# Editing a helical minibinder against a Chamaesiphon DUF1579 protein

Target, a DUF1579 family protein from an unclassified Chamaesiphon (possibly one domain of it): MSRKATVTKPQTLQPPLTPSAELQLLNVFVGKWPTQGLSYGSGQSKENPYDSPVRWIGAETYEWLPGGFFLVRHFNGQIGDLPMSGIETIGYDAVSQTYSSQIFDNYGRIHLGQRTIRDGVWSSSIGTEYRTTYTFRNDGNNLATHWEWLDGDDWSVLTDSEGTKVN

Starting minibinder, 67 residues: MTAKEILESMLEAFEEAEQEEMAEVIYNYIQLTEEEFFSGEITLEETNELMRVLAEAHEELLEALRA

Co-folded model of the target and the binder:
């Protein structure tokens, strides 16, 4: 019994054998990071967006998969009494010139995201509802993260955190 | 490990660690605390107390690094 052949063959041009240079820009994230900060998303209002903060505490690890084409972030922690853990995979699409990511969490959710760099500053988005700005300090050994969420028509703070790179 | 044993172990590690080692100590005990919570060895309440101690240690480290 013969098997059906696939209809389409891959592109005949030889694919790159090494990761693109754009992927190397992600190296600033590589490492292990205890992080801590404040999260506001459950108690805030437009009039008082910083009201009712809860503590975020966690550990994040960024490491390359073998080959250097995908950076993986592992995160484990808690926002108040809520455990939050999962992974994020980050790759680069040279055609669209975007850093695309997927996030899988301990509540069974899958989120689609992007990371972008502009004028040396990294940011991210998840869907249309979440965005993040990254600030590296202390020669890249401290990472401040500012998370926002779309609350109706306005962006509100969600979490402000800071991590310290493990040597 | 029990929550008490984890706490005693982390406080000893804080005392012994150099400043350059402290981020790793904090990272490792966050990971241990989460492992023990998800395995059922410690309760959510115990986990939150241990995490509070770890967050305070990290705040102190951040202040020391700024000074």
């Amino acid at each position: 019994m013969s098997r059906k052949a696939t209809v389409t063959k891959p592109q005949t041009l030889q694919p790159p054998l090494t990761p693109s240079a754009e992927l190397q820009l992600l190296n600033v994230f590589v490492g292990k990071w205890p992080t801590q900060g404040l999260s506001y998303g459950s108690g805030q209002s437009k009039e008082n967006p910083y009201d009712s903060p809860v503590r975020w505490i966690g550990a994040e690890t960024y490491e390359w998969l073998p080959g250097g084409f995908f950076l993986v972030r592992h995160f484990n922690g808690q926002i108040g009494d809520l455990p939050m853990s999962g992974i994020e995979t980050i790759g680069y699409d040279a055609v669209s010139q975007t850093y695309s990511s997927q996030i899988f969490d301990n509540y069974g959710r899958i989120h689609l995201g992007q990371r972008t760099i502009r004028d040396g500053v990294w940011s991210s988005s998840i869907g249309t509802e979440y965005r993040t700005t990254y600030t590296f300090r202390n020669d890249g050994n401290n990472l401040a993260t500012h998370w926002e969420w779309l609350d109706g028509d306005d962006w509100s703070v969600l979490t402000d955190s800071e991590g310290t790179k493990v040597n | 490990m029990t929550a008490k044993e984890i706490l005693e172990s982390m406080l000893e590690a804080f005392e012994e660690a150099e400043q350059e080692e402290m981020a790793e100590v904090i990272y490792n005990y966050i990971q241990l605390t989460e492992e023990e919570f998800f395995s059922g060895e410690i309760t959510l309440e115990e986990t939150n107390e241990l995490m509070r101690v770890l967050a305070e240690a990290h705040e102190e480290l951040l202040e020391a690094l700024r000074a």

The site was mostly β-strand surface. Binder helix 2 lay across target P34, A59 and V166 and ran on toward N76 and P83. Helix 3 reached from target D81 past I57 and Q36 to E162. All structures and binding effects here were computed rather than measured, and may be mistaken.

Each candidate was made from, and compared with, the best design so far, which I call the reference. Edits always refer to binder residues.

## The helices beside the target's C-terminal stretch

The first candidate was L62S, at a helix 3 leucine that rested against target E162. The predicted effect on binding was a large loss. Serine only grazed target E162 and T164, although binder H58 gained a hydrogen bond to the backbone of target P34. Leucine probably covered the nonpolar stem of the glutamate in a way that a short, polar side chain could not.

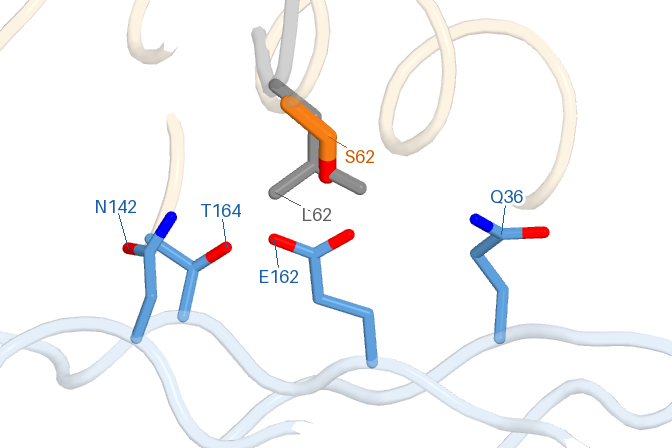
L62S beside target Q36, N142, E162 and T164, with the old side chain gray, the new one orange and target residues blue. Throughout, dashed lines are the polar contacts of just the one model drawn; the text follows the consensus of the predictions, so the two can differ.

Next came E20L with L61Y. Binder E20 had a backbone hydrogen bond with target N167, and L61 brushed target T164. In the model, the pair seemed to diminish affinity. Y61 settled against T164, but L20 had no lasting contact, and binder H58 lost its packing with target G163 and T164. The tyrosine may have crowded H58, though the two edits could not be separated.

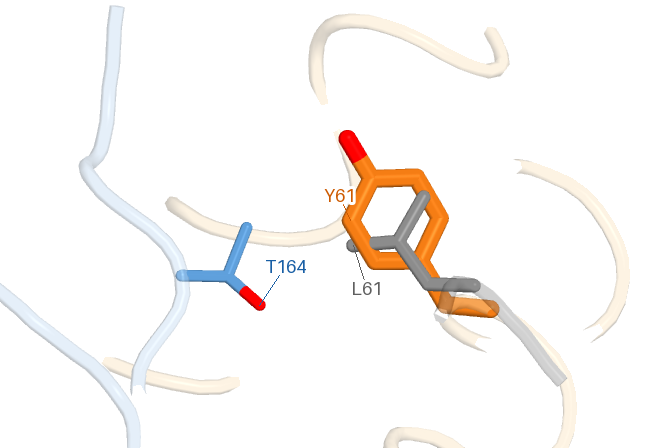
L61Y next to target T164.

E24K reversed the charge of a helix 2 glutamate that leaned on target V166. Carrying it, the binder was predicted to interact far more weakly than the reference. The model could not place the binder reliably, so there were no new contacts to read. An unfavorable charge was one possible cause.

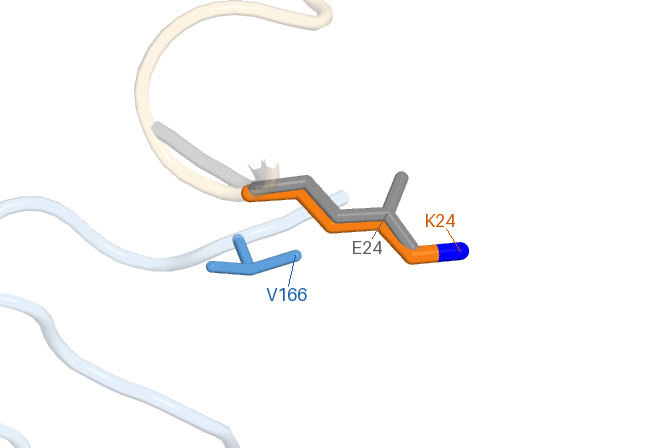
E24K overlaid on the earlier design's pose, beside target V166.

E24Q replaced the same glutamate, next to target V166, with its neutral amide. With this edit, the binder was expected to bind less tightly. Glutamine kept the V166 contact and binder L61 met target T164, while binder N48 lost its hydrogen bond to target Q78. Since the shape hardly changed, the negative charge may have mattered, though no salt bridge was seen for E24.

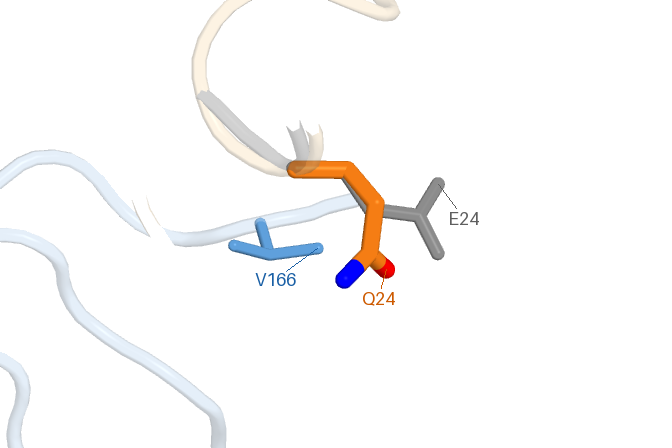
E24Q beside target V166.

E20H and L61H put histidines at the backbone link to target N167 and the light contact with target T164. This pair roughly matched the reference in predicted binding and was not adopted. Both contacts persisted, although binder H58 lost its packing against T164. A backbone hydrogen bond needs no particular side chain, which may explain the tolerance at position 20.

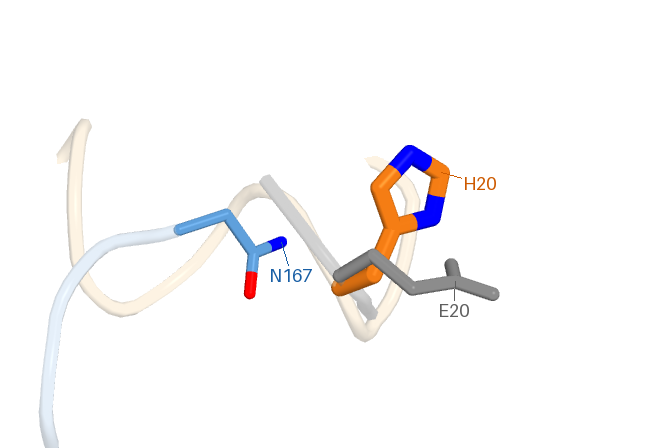
E20H near target N167.

## Across the strands and along their rim

A23V was paired with Q31L. Binder A23 sat among target P34, T164 and V166, while Q31 touched target A59 and hydrogen-bonded to N76. The computed call was a loss of binding. Valine kept alanine's neighbors, and leucine touched A59 and N76 without the hydrogen bond. Binder I26 also left target P34, and E20 lost its link to target N167. Either extra bulk at 23 or the missing amide at 31 could have been responsible.

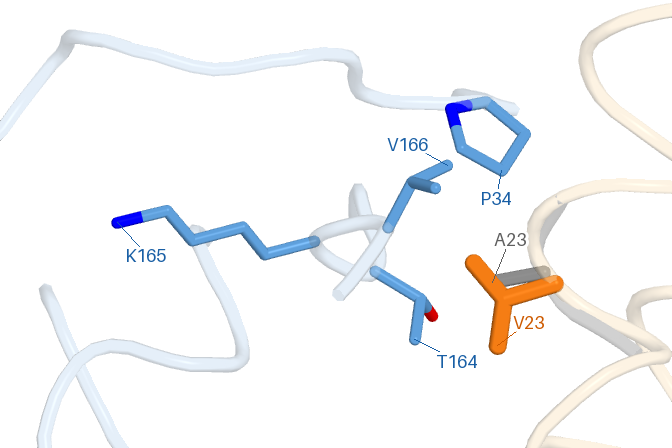
A23V among target P34, T164, K165 and V166.

L65R changed a helix 3 leucine that only skimmed target N142 and T164. The modelled affinity seemed to drop sharply, and no dependable binding arrangement emerged. Such light contacts did not explain so large an effect. The leucine may have helped hold the binder's own helices together.

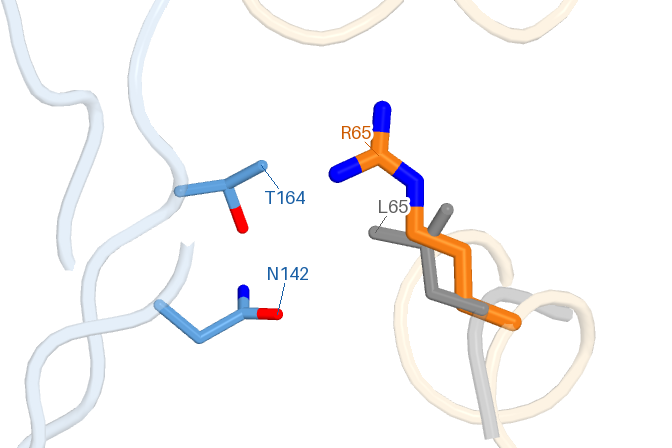
L65R overlaid on the earlier design's pose, near target N142 and T164.

Y27I and Q31S came together. Binder Y27 lay against target K32, P34, A59 and V166 and hydrogen-bonded to T61, while Q31 bonded to target N76. Carrying both edits, the binder formed a much weaker predicted interaction than the reference. Isoleucine touched target K32, W33, P34 and A59 but lost T61 and V166, and serine had no stable partner. Shortening both side chains likely cost reach as well as hydrogen bonds, in unknown shares.

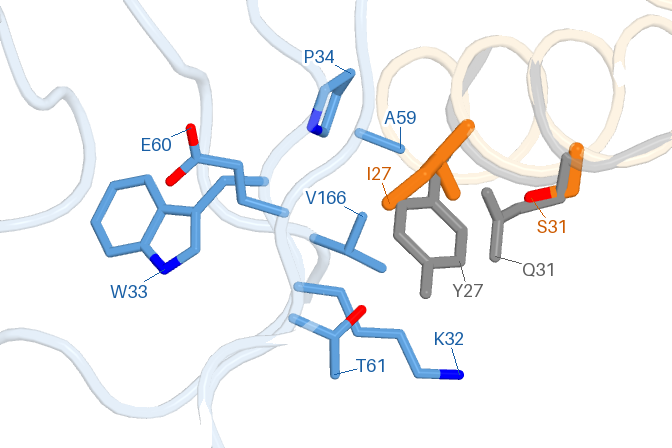
Y27I and Q31S with target K32, W33, P34, A59, E60, T61 and V166.

E24I put a hydrophobic side chain where the glutamate met target V166. With it, the binder was expected to bind far less tightly, and its position on the target became uncertain. Isoleucine might look a natural partner for valine, but it lacks glutamate's charge and is less comfortable in a helix. Either could have contributed.

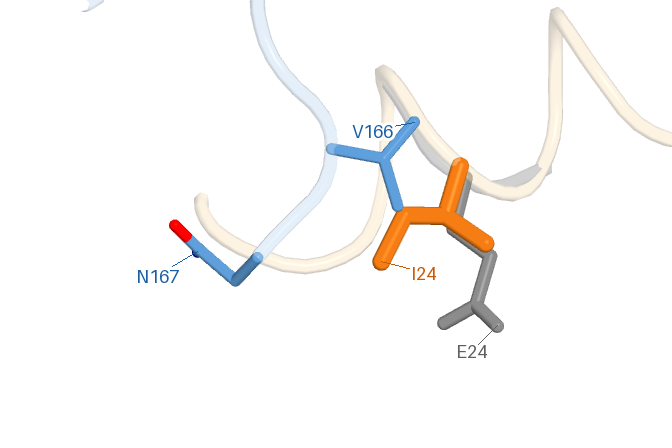
E24I overlaid on the earlier design's pose, near target V166 and N167.

A55L enlarged a helix 3 alanine that sat against target R55 and I57. This candidate underperformed the reference in predicted binding. Leucine kept R55 but lost I57. Binder E34 took up a hydrogen bond to target Q78 as N48 gave one up, and binder H58 left target G163. The shifts suggested that the helix lay too close to the strand here for a bulky side chain.

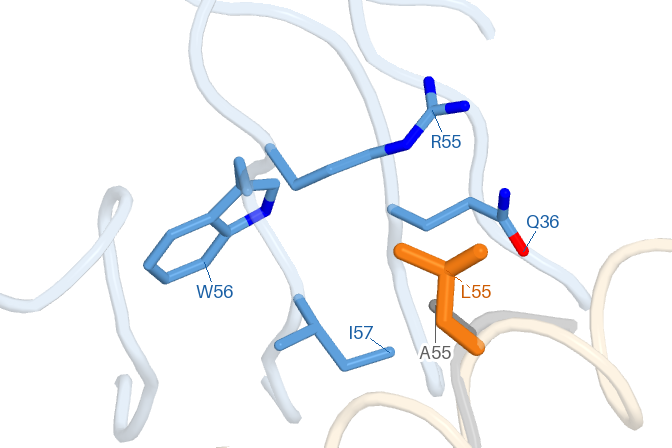
A55L beside target Q36, R55, W56 and I57.

L62Y placed an aromatic ring where leucine rested on target E162. The predicted result was a large loss of binding, with no trustworthy placement of the binder. As serine had also fared badly, the position appeared to need a medium-sized aliphatic side chain.

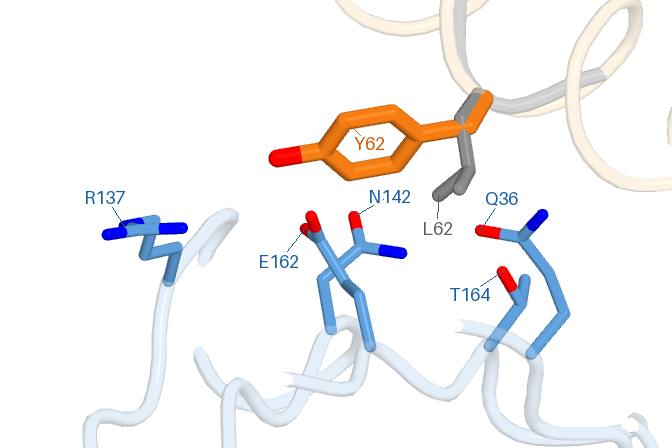
L62Y overlaid on the earlier design's pose, with target Q36, R137, N142, E162 and T164.

E20I with E24A removed the glutamates that met target N167 and V166, respectively. By the prediction, the pair seemed to diminish affinity greatly, and the model settled on no reliable complex. That fitted the other replacements of E24, although E20I might have contributed too.

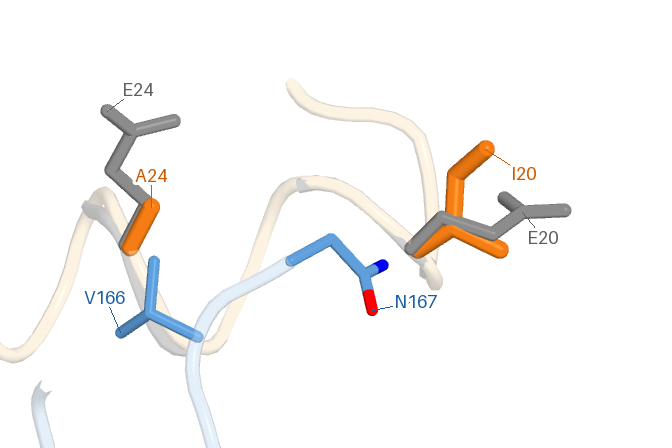
E20I and E24A overlaid on the earlier design's pose, near target V166 and N167.

## Around target I57, Q78 and P83

M51W changed a helix 3 methionine that lay on target I57. Carrying it, the binder was predicted to form a stronger interaction, and this candidate became the reference. Tryptophan kept I57 and also reached target Q78. Binder E34 moved from target G77 to a hydrogen bond with N76, while binder I30 and Q31 lost touch with target A59. The broad indole probably covered more surface than methionine, and its NH offered a partner for the glutamine.

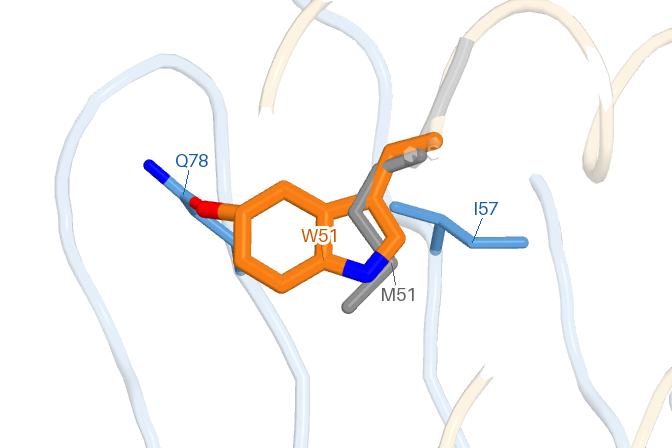
M51W with target I57 and Q78.

E34M and F38Y were added on that background. Binder E34 touched and hydrogen-bonded to target N76, and F38 had no consistent target contact. With the pair, the binder was expected to bind more tightly, so both were carried forward. Methionine lay along target N76 and G77, while tyrosine touched target S85 and hydrogen-bonded to S85 and N106. Binder F37 met target P83, and I30 and Q31 regained A59, though N48 lost its bond to target D81. The new hydroxyl and the methionine packing were both plausible contributors, but neither was tested alone.

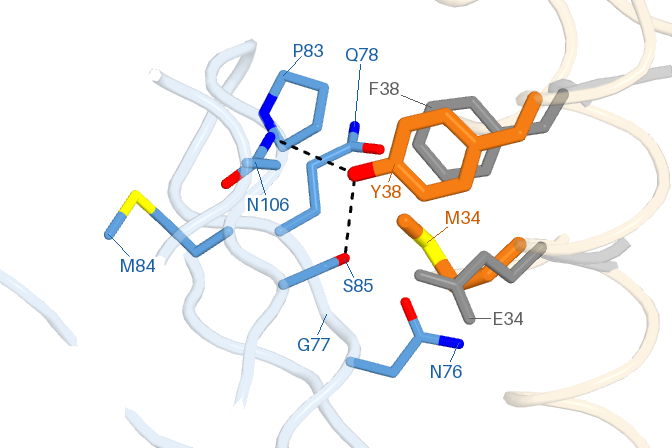
E34M and F38Y with target N76, G77, Q78, P83, M84, S85 and N106.

Y27H altered the tyrosine that spanned target K32, P34, A59 and V166 and bonded to T61. It fell short of the reference in computed binding. Yet histidine kept those partners, touched target W33 and added a hydrogen bond to the backbone of target E60. Elsewhere, binder I30 left target P34, L44 left P83, and W51 lost a hydrogen bond to Q78, while N48 gained bonds to target Q78 and D81. The smaller ring may have seated the binder differently, and extra local contacts did not make up for it.

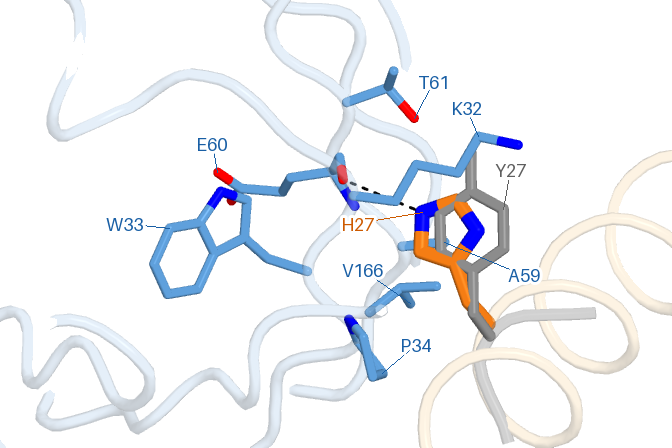
Y27H with target K32, W33, P34, A59, E60, T61 and V166.

Y38H replaced the tyrosine that bonded to target S85 and N106. The predicted call was a loss of binding. Histidine found no steady partner, binder F37 and L44 both came away from target P83, and W51 lost its bond to target Q78. Phenylalanine had not held on here either, suggesting that the contact needed both tyrosine's length and its hydroxyl.

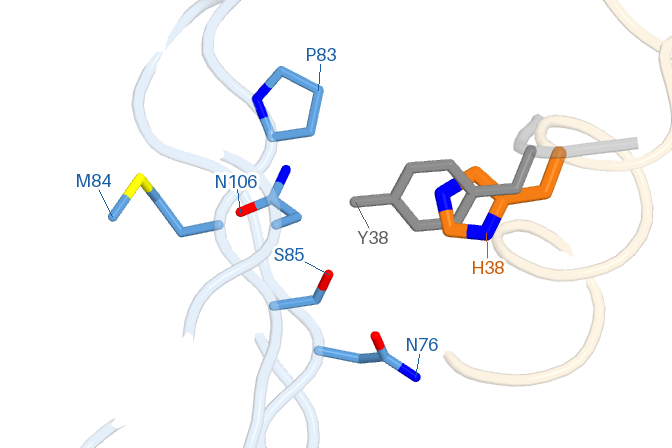
Y38H near target N76, P83, M84, S85 and N106.

L44Q changed a helix 3 leucine lying against target D81 and P83. It seemed to enhance the modelled affinity and became the reference. Glutamine gave up P83, stayed against D81 and hydrogen-bonded to target Q78, which binder M34 now touched as well. An amide probably suited this polar edge better than a purely hydrophobic side chain.

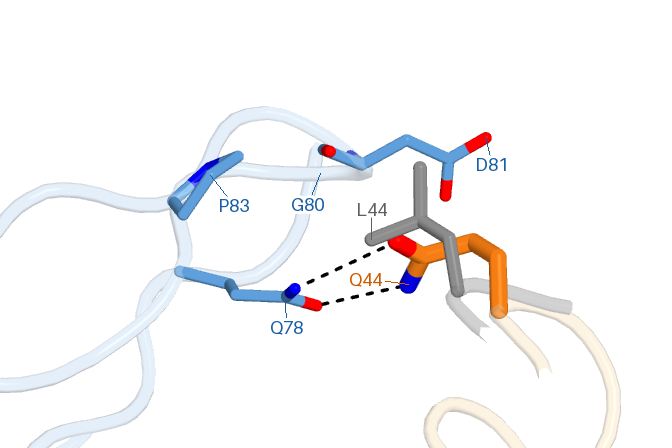
L44Q with target Q78, G80, D81 and P83.

## Near target P34 and Q36

I26V trimmed one carbon from a helix 2 isoleucine that contacted target P34. Carrying it, the binder was predicted to interact far more weakly than the reference, and could not be positioned with confidence. The single contact hardly explained that. Valine may have left a gap at the proline or inside the binder.

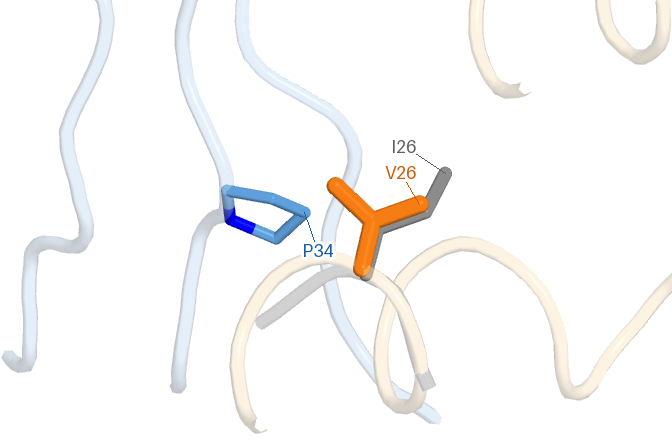
I26V overlaid on the earlier design's pose, beside target P34.

A55S added a hydroxyl to the alanine, which in this reference touched target R55 and shared a backbone hydrogen bond with Q36. With it, the binder was expected to bind about as tightly, and alanine stayed. Serine hydrogen-bonded to Q36 but lost the R55 contact, apparently an even trade. Unlike leucine, it seemed small enough to fit.

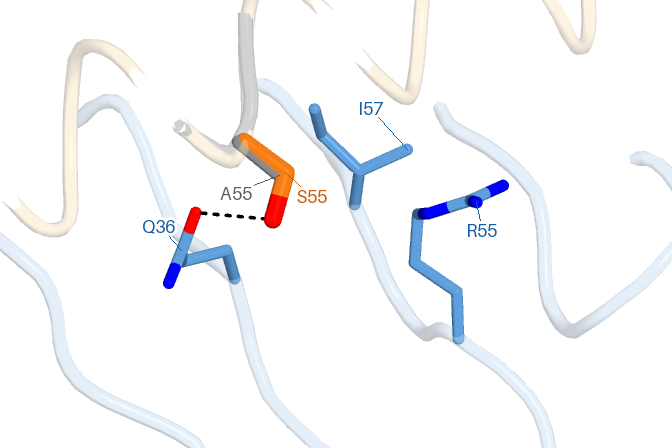
A55S beside target Q36, R55 and I57.

## The whole interface

The best design was the L44Q candidate, which carried E34M, F38Y, L44Q and M51W. It was predicted to bind far better than the start, with a confidently modelled interface.

Final sequence: MTAKEILESMLEAFEEAEQEEMAEVIYNYIQLTMEEFYSGEITQEETNELWRVLAEAHEELLEALRA

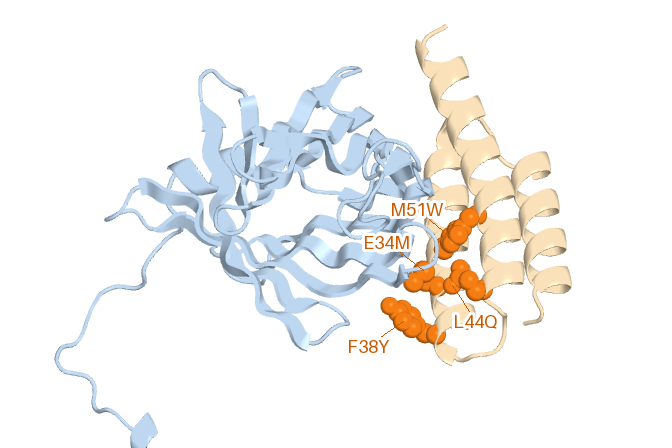
The final complex, with the target pale blue, the binder pale orange and the side chains that differ from the start as orange spheres.

## What this target wants

The predictions favored keeping the patch around target P34 covered by binder A23, I26, Y27, I30 and H58, with Y27 bonding to target T61 and Q31 to target N76. I30 and H58 were never edited, so their importance rested on contacts alone. The predictions also favored glutamate at binder position 24, leucine at 62 and 65, and a small residue, alanine or serine, at 55. Binder R66, also unedited, kept its salt bridge to target E162.

The predicted gains lay between target I57 and N106. There the models favored a large aromatic at binder 51 to span target I57 and Q78, and an amide at 44 to bond with Q78. They also favored methionine at 34 together with tyrosine at 38, whose hydroxyl could reach target S85 and N106.

On these predictions, the things to avoid were replacing E24, shrinking I26, swapping either Y27 or Y38 for histidine, adding bulk at 55, putting serine or tyrosine at 62, and putting arginine at 65.